# Mutating a minibinder against a DUF6922 protein

The target was a DUF6922 domain-containing protein from Chloroflexota: MRDEASDAEIPISTCWLFPEYNFDLMTAEEFFPVIVERILNRGSWAEIRWLLNRYERERIAAWVQRHGYRRLDKRALHYWCWMLGIQAVHKPPWEIESQAIQ

The starting design was an 88-residue minibinder: QSDRSRLLEAIKSFGTILLAVPDFSDKEQSEMQAILDSDDDDPDYLYFAIQFLYYFFREYRKKFDDDTKSRISRLFKSIRRLFLALLQ

Structure prediction before any mutation:
Amino acid sequence: MRDEASDAEIPISTCWLFPEYNFDLMTAEEFFPVIVERILNRGSWAEIRWLLNRYERERIAAWVQRHGYRRLDKRALHYWCWMLGIQAVHKPPWEIESQAIQ
Amino acid sequence: QSDRSRLLEAIKSFGTILLAVPDFSDKEQSEMQAILDSDDDDPDYLYFAIQFLYYFFREYRKKFDDDTKSRISRLFKSIRRLFLALLQ
Repeated sequence: MRDEASDAEIPISTCWLFPEYNFDLMTAEEFFPVIVERILNRGSWAEIRWLLNRYERERIAAWVQRHGYRRLDKRALHYWCWMLGIQAVHKPPWEIESQAIQ
Repeated sequence: QSDRSRLLEAIKSFGTILLAVPDFSDKEQSEMQAILDSDDDDPDYLYFAIQFLYYFFREYRKKFDDDTKSRISRLFKSIRRLFLALLQ
């Protein structure tokens, strides 16, 4: 078997995003939250394309709505809320008076 | 005209509108001008450019009049549709 593109369960090009894990042991099913976070924050277009084709769009949107305020950089948060049609994200209580994400 | 070329044109139109209205830092102006000067339609570049411009529109939303907001909103609908098509 020869592999010019990733035939791994998670694209090999994303390995650098997960330095705290053994990449060879990661699975897409078990590592969804960290995979979504790292790729939405810092992934290339090809990795974004993989992400949105590997998981249901609604599942990614739910993760962004629940966790995006804390886990995504501001640019990524605003972009993905817009792209996924998310009107409001969960914020911690000490942040409730901040500007709403539209 | 390809979807990537149309997306690049829409991004440039958006950047031009942003540069005409709000006062940005020197760094922000330089980043926006680099987007306007580029003819690069590589998908990684287009993705970065859209994220950057959308972020600054959101951060400076109150500085735009309603006509400018409407123009930008129509561009965003086109940009969103074109970007989603490229993910296919």

The site lay mostly on helices, where the target's W45, Y79, W80, W82 and M83 formed a hydrophobic surface, with its basic R49, K74 and R75 nearby. The binder faced it with helices 3 and 4. Every structure and outcome we will discuss was computed, and none was measured at the bench.

Each candidate was made from, and compared with, the current lead, initially the starting design. Mutations always refer to the binder.

## D44L

The first mutation, D44L in helix 3, was a predicted loss. The aspartate had rested against target S44 and hydrogen-bonded to the backbone of target W45. Leucine cannot make that bond, which may be why the binder could no longer be placed reliably.

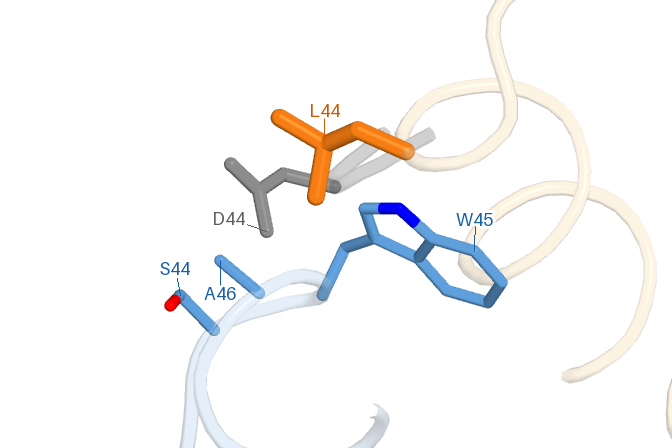
D44L beside target S44, W45 and A46, with the old side chain gray, the new one orange and target residues blue. Only one of the repeated predictions is pictured each time, with dashes for its possible hydrogen bonds; the description keeps to bonds found in a majority of the models.

## Q51A

Q51A, also in helix 3, came out behind in the prediction. Glutamine had lain against target Y79, and the alanine version gave no dependable complex. A methyl group was probably too small to cover that ring.

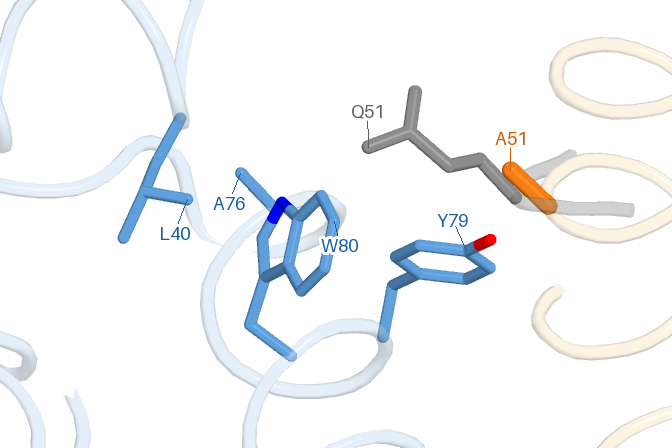
Q51A with target L40, A76, Y79 and W80.

## R80F

With R80F in helix 4, the modelled interaction got much weaker. Arginine had touched target W82 and M83 and hydrogen-bonded to both backbones. Phenylalanine offers bulk but no hydrogen-bond donor, a plausible reason why the binder's placement became uncertain.

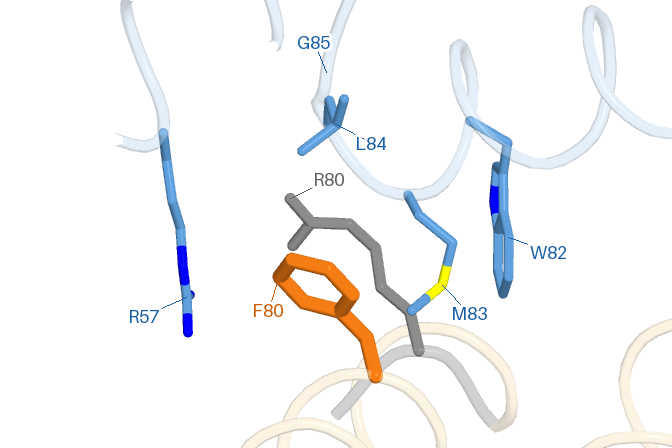
R80F with target R57, W82, M83, L84 and G85.

## L84W

One turn along, L84W brought a predicted gain and became the current lead. The binder's leucine had reached only target M83. Tryptophan spanned the target's L52, R57, M83 and L84, and hydrogen-bonded to the M83 backbone, while binder R80 gave up its own bond there. The indole seemed to suit this spot by combining a broad face with an NH donor.

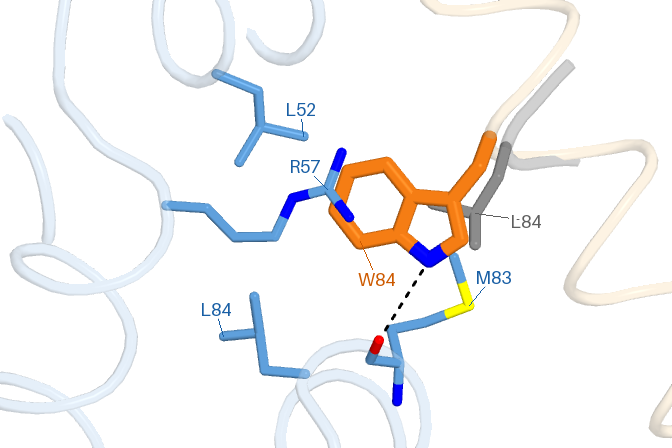
L84W on the binder, with the target's L52, R57, M83 and L84.

## Q51L

The Q51L candidate was predicted to bind worse. In the current lead, glutamine met target R75 and Y79, whereas leucine kept only Y79. Contacts elsewhere both came and went. Taken with the alanine result, this suggested that reach and a polar tip were useful beside the target's arginine.

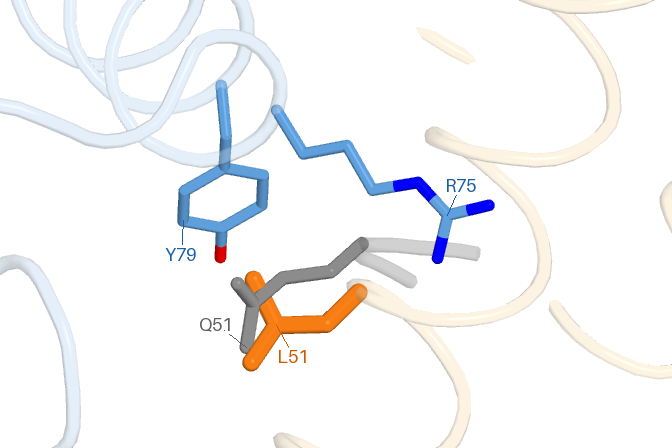
Q51L with target R75 and Y79.

## F83Y

F83Y in helix 4 was predicted to be severely damaging. Phenylalanine had nestled among target W45, Y79, W80 and M83, and with tyrosine no trustworthy arrangement emerged. The added hydroxyl probably lacked either room or a polar partner in that hydrophobic cluster.

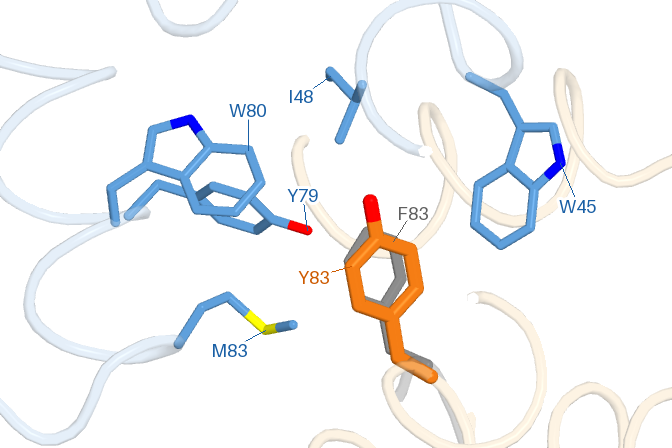
F83Y with target W45, I48, Y79, W80 and M83.

## F48D

F48D in helix 3 left the prediction essentially unchanged and was not kept. Phenylalanine had only grazed target R75, and aspartate found no lasting partner. Putting an acid near an arginine was not enough to make a salt bridge.

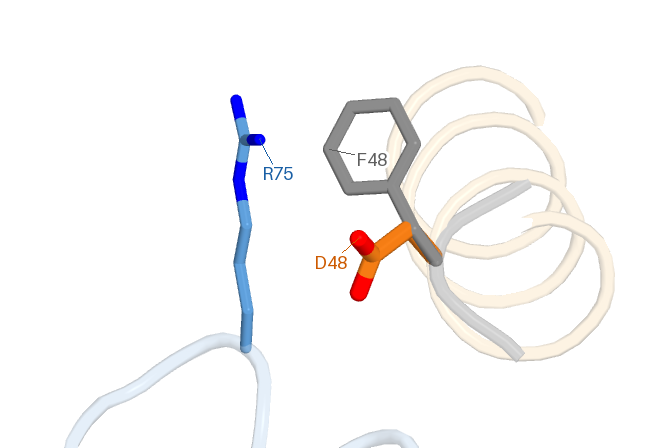
F48D with target R75.

## I50L+R80M+L87Y

I50L+R80M+L87Y produced a large predicted loss. Binder I50 had touched target Y79 and W82, binder R80 had bonded to the target's W82 backbone, and binder L87 had leaned on target W45, R49 and L52. The new complex was too uncertain to interpret. Methionine's lack of a donor and tyrosine's bulk were both suspects, but no single mutation could be blamed.

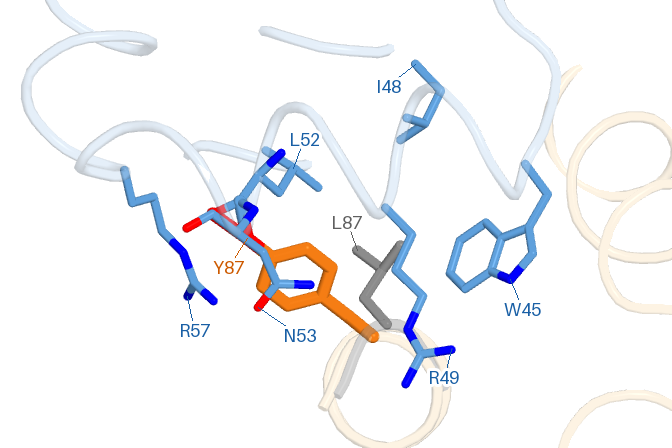
L87Y with target W45, I48, R49, L52, N53 and R57.

## Y47D

Y47D in helix 3 weakened the modelled interaction. Tyrosine had fitted against target W45, I48, Y79 and W80, with a hydrogen bond to W80. Aspartate still touched target W45 and bonded to target Y79, but a small charged group apparently could not replace the ring's broad nonpolar contact.

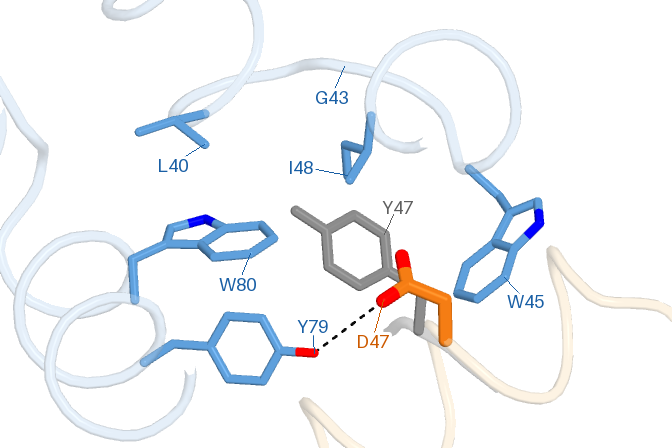
Y47D with target L40, G43, W45, I48, Y79 and W80.

## Y54I

Y54I, further along helix 3, came out far ahead in the prediction and joined L84W in the current lead. Tyrosine had contacted target H78, Y79 and W82, while isoleucine touched only W82. Around it, binder R58 reached target H78 and binder Y47 bonded to the backbone of target L40, although binder L87 lost backbone bonds. Perhaps the compact side chain let the helix settle better, but the contacts did not explain so large an effect.

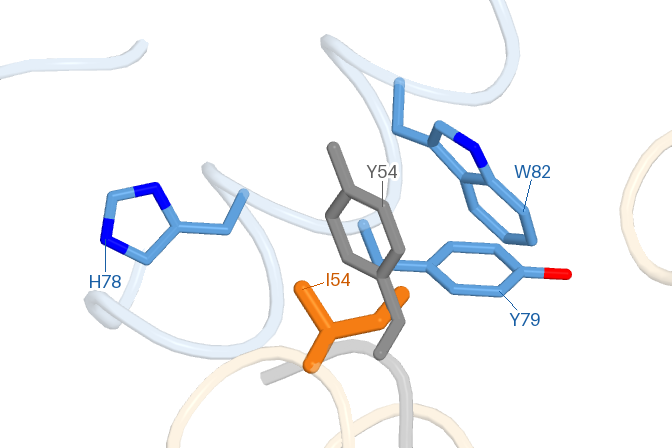
Y54I with target H78, Y79 and W82.

## F76I+W84H+Q88E

F76I+W84H+Q88E was predicted to bind much worse. Isoleucine at 76 preserved the contact with target W82. Histidine, however, merely brushed target R57 and M83, without tryptophan's broad coverage or hydrogen bond. At the binder's tail, E88 lost the backbone bond to target R49. The smaller ring at 84 was a likely contributor, though it was not tested alone.

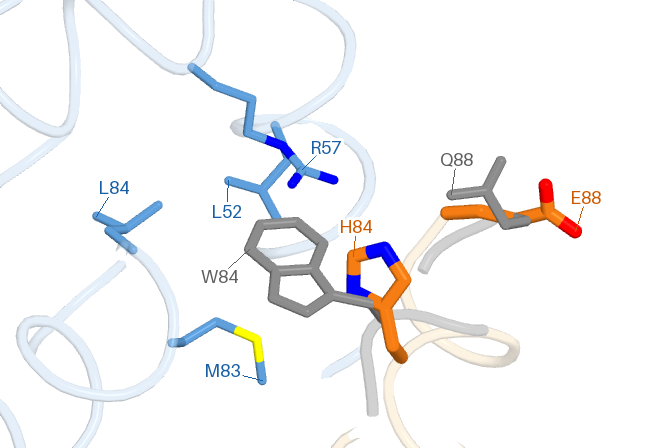
W84H+Q88E with target L52, R57, M83 and L84.

## Y47M+F76T+R80Y

Y47M+F76T+R80Y fell behind in the prediction. Methionine retained contact with target W45, I48 and Y79 but lost the hydrogen bonds to target L40 and W80. Threonine scarcely reached target W82, where phenylalanine had rested. Tyrosine at 80 still lay against target W82 and M83, bonding to the backbone of M83 instead of W82. The cost may therefore have come from binder positions 47 and 76, but the effects could not be separated.

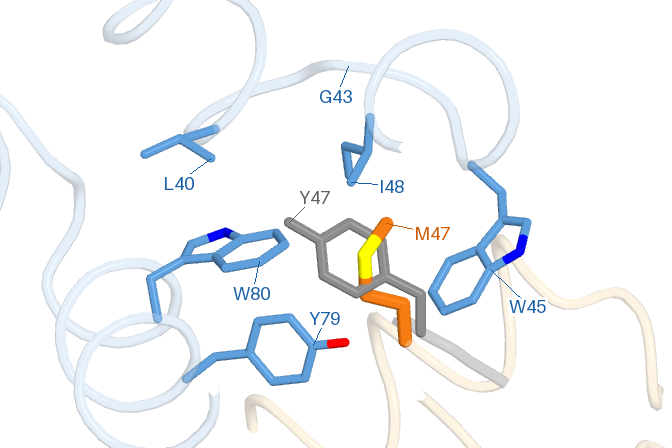
Y47M with target L40, G43, W45, I48, Y79 and W80.

## I79A+R80K+L87M

I79A+R80K+L87M, all in helix 4, was predicted to be tolerated, with no clear gain, so the current lead stood. Alanine still touched target W82, and lysine reproduced arginine's contacts. Methionine covered the same target residues as leucine, W45, I48, R49 and L52, and also reached W80. Each replacement seemed able to do its predecessor's job.

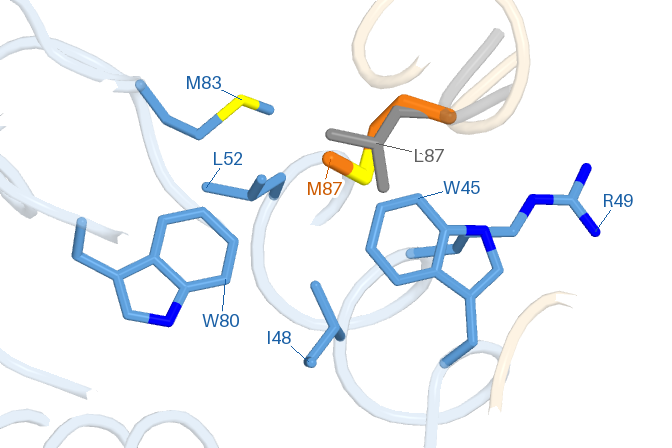
L87M with target W45, I48, R49, L52, W80 and M83.

## S73K

S73K in helix 4 made no real difference to the prediction and was left out. Neither serine nor lysine engaged the target consistently, as one would expect of a position outside the interface.

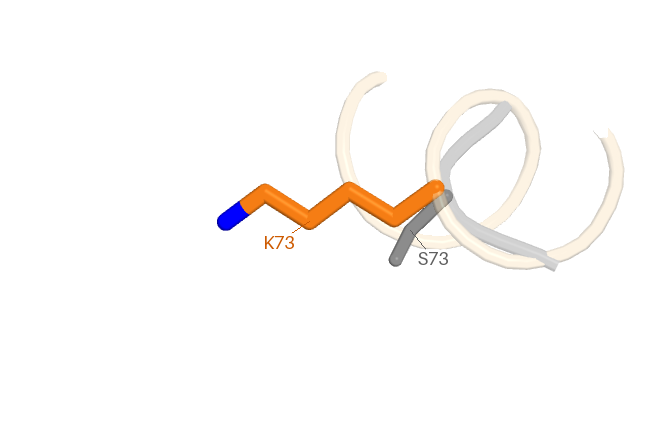
S73K, with no target residue near enough to be drawn.

## D44E+I50T+Y55D

With D44E+I50T+Y55D, the modelled interaction got stronger, and all three helix 3 mutations entered the current lead. Glutamate preserved aspartate's contacts with target S44 and W45, and threonine preserved isoleucine's with target Y79 and W82. At binder position 55, tyrosine had lain against target K74, R75 and H78, whereas aspartate formed salt bridges with K74 and R75. Charge pairing was an attractive explanation, although no candidate isolated it.

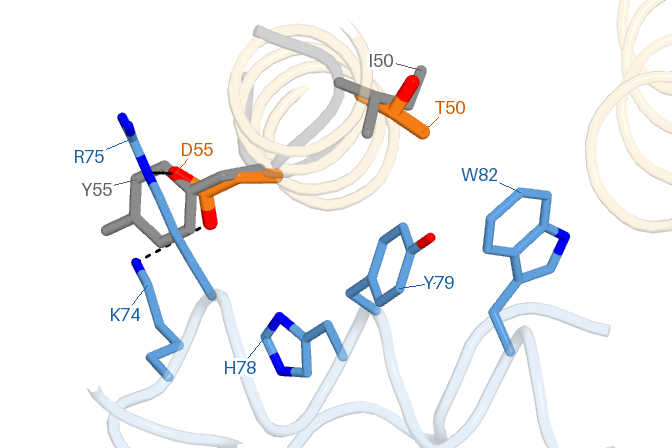
I50T+Y55D with target K74, R75, H78, Y79 and W82.

## T50K

T50K caused a steep predicted loss. Threonine had sat against target Y79 and W82, and with lysine the binder found no convincing position. Since isoleucine and threonine had both fitted, a long, charged side chain was probably hard to accommodate against those rings.

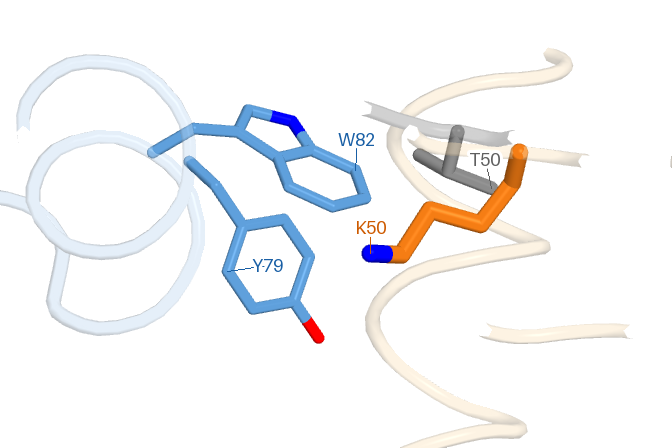
T50K with target Y79 and W82.

## R80K

R80K on its own came out level in the prediction and was not adopted. Like arginine, lysine lay along target W82 and M83 and hydrogen-bonded to the W82 backbone. This supported the idea that the position called for a long side chain tipped with a donor.

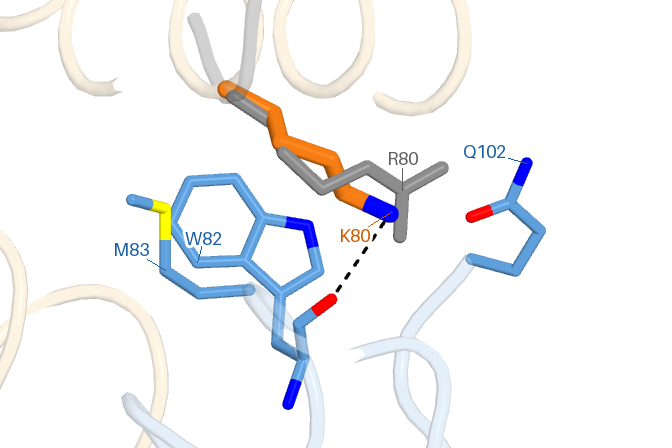
R80K with target W82, M83 and Q102.

## D44E+I50T+Y54I+Y55D+L84W

The best design carried D44E+I50T+Y54I+Y55D+L84W. It was predicted to bind far better than the starting design, and its interface was modelled with confidence.

Its sequence was: QSDRSRLLEAIKSFGTILLAVPDFSDKEQSEMQAILDSDDDDPEYLYFATQFLIDFFREYRKKFDDDTKSRISRLFKSIRRLFWALLQ

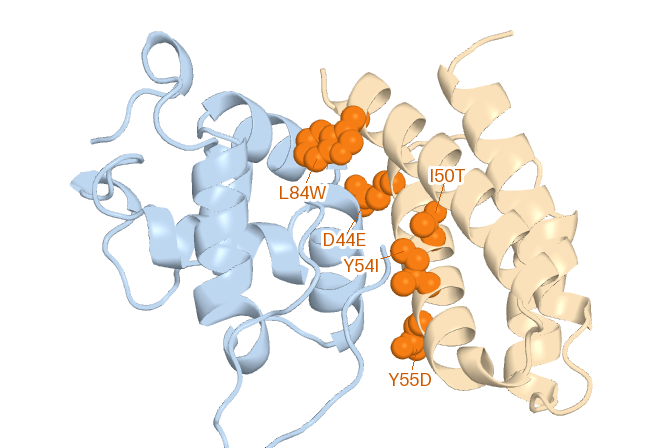
The whole final complex, with the target pale blue, the binder pale orange and side chains that differ from the start as orange spheres.

So what did this target want from a binder? On helix 4, the predictions favored phenylalanine at 83 in the hydrophobic cluster, tryptophan at 84 across target L52 and M83, and a long donor, arginine or lysine, at 80. Leucine at 87 covered the surface around target W45, and methionine was tolerated there in combination.

On helix 3, they favored tyrosine at 47, glutamine at 51, an acidic hydrogen-bond acceptor at 44, and compact branched side chains at 50 and 54 beside target W82. Aspartate at 55, facing target K74 and R75, belonged to a favorable combination.

The predictions argued against leucine at binder position 44, aspartate at 47, lysine at 50, alanine or leucine at 51, a side chain without a donor at 80, and even one added hydroxyl on the ring at 83.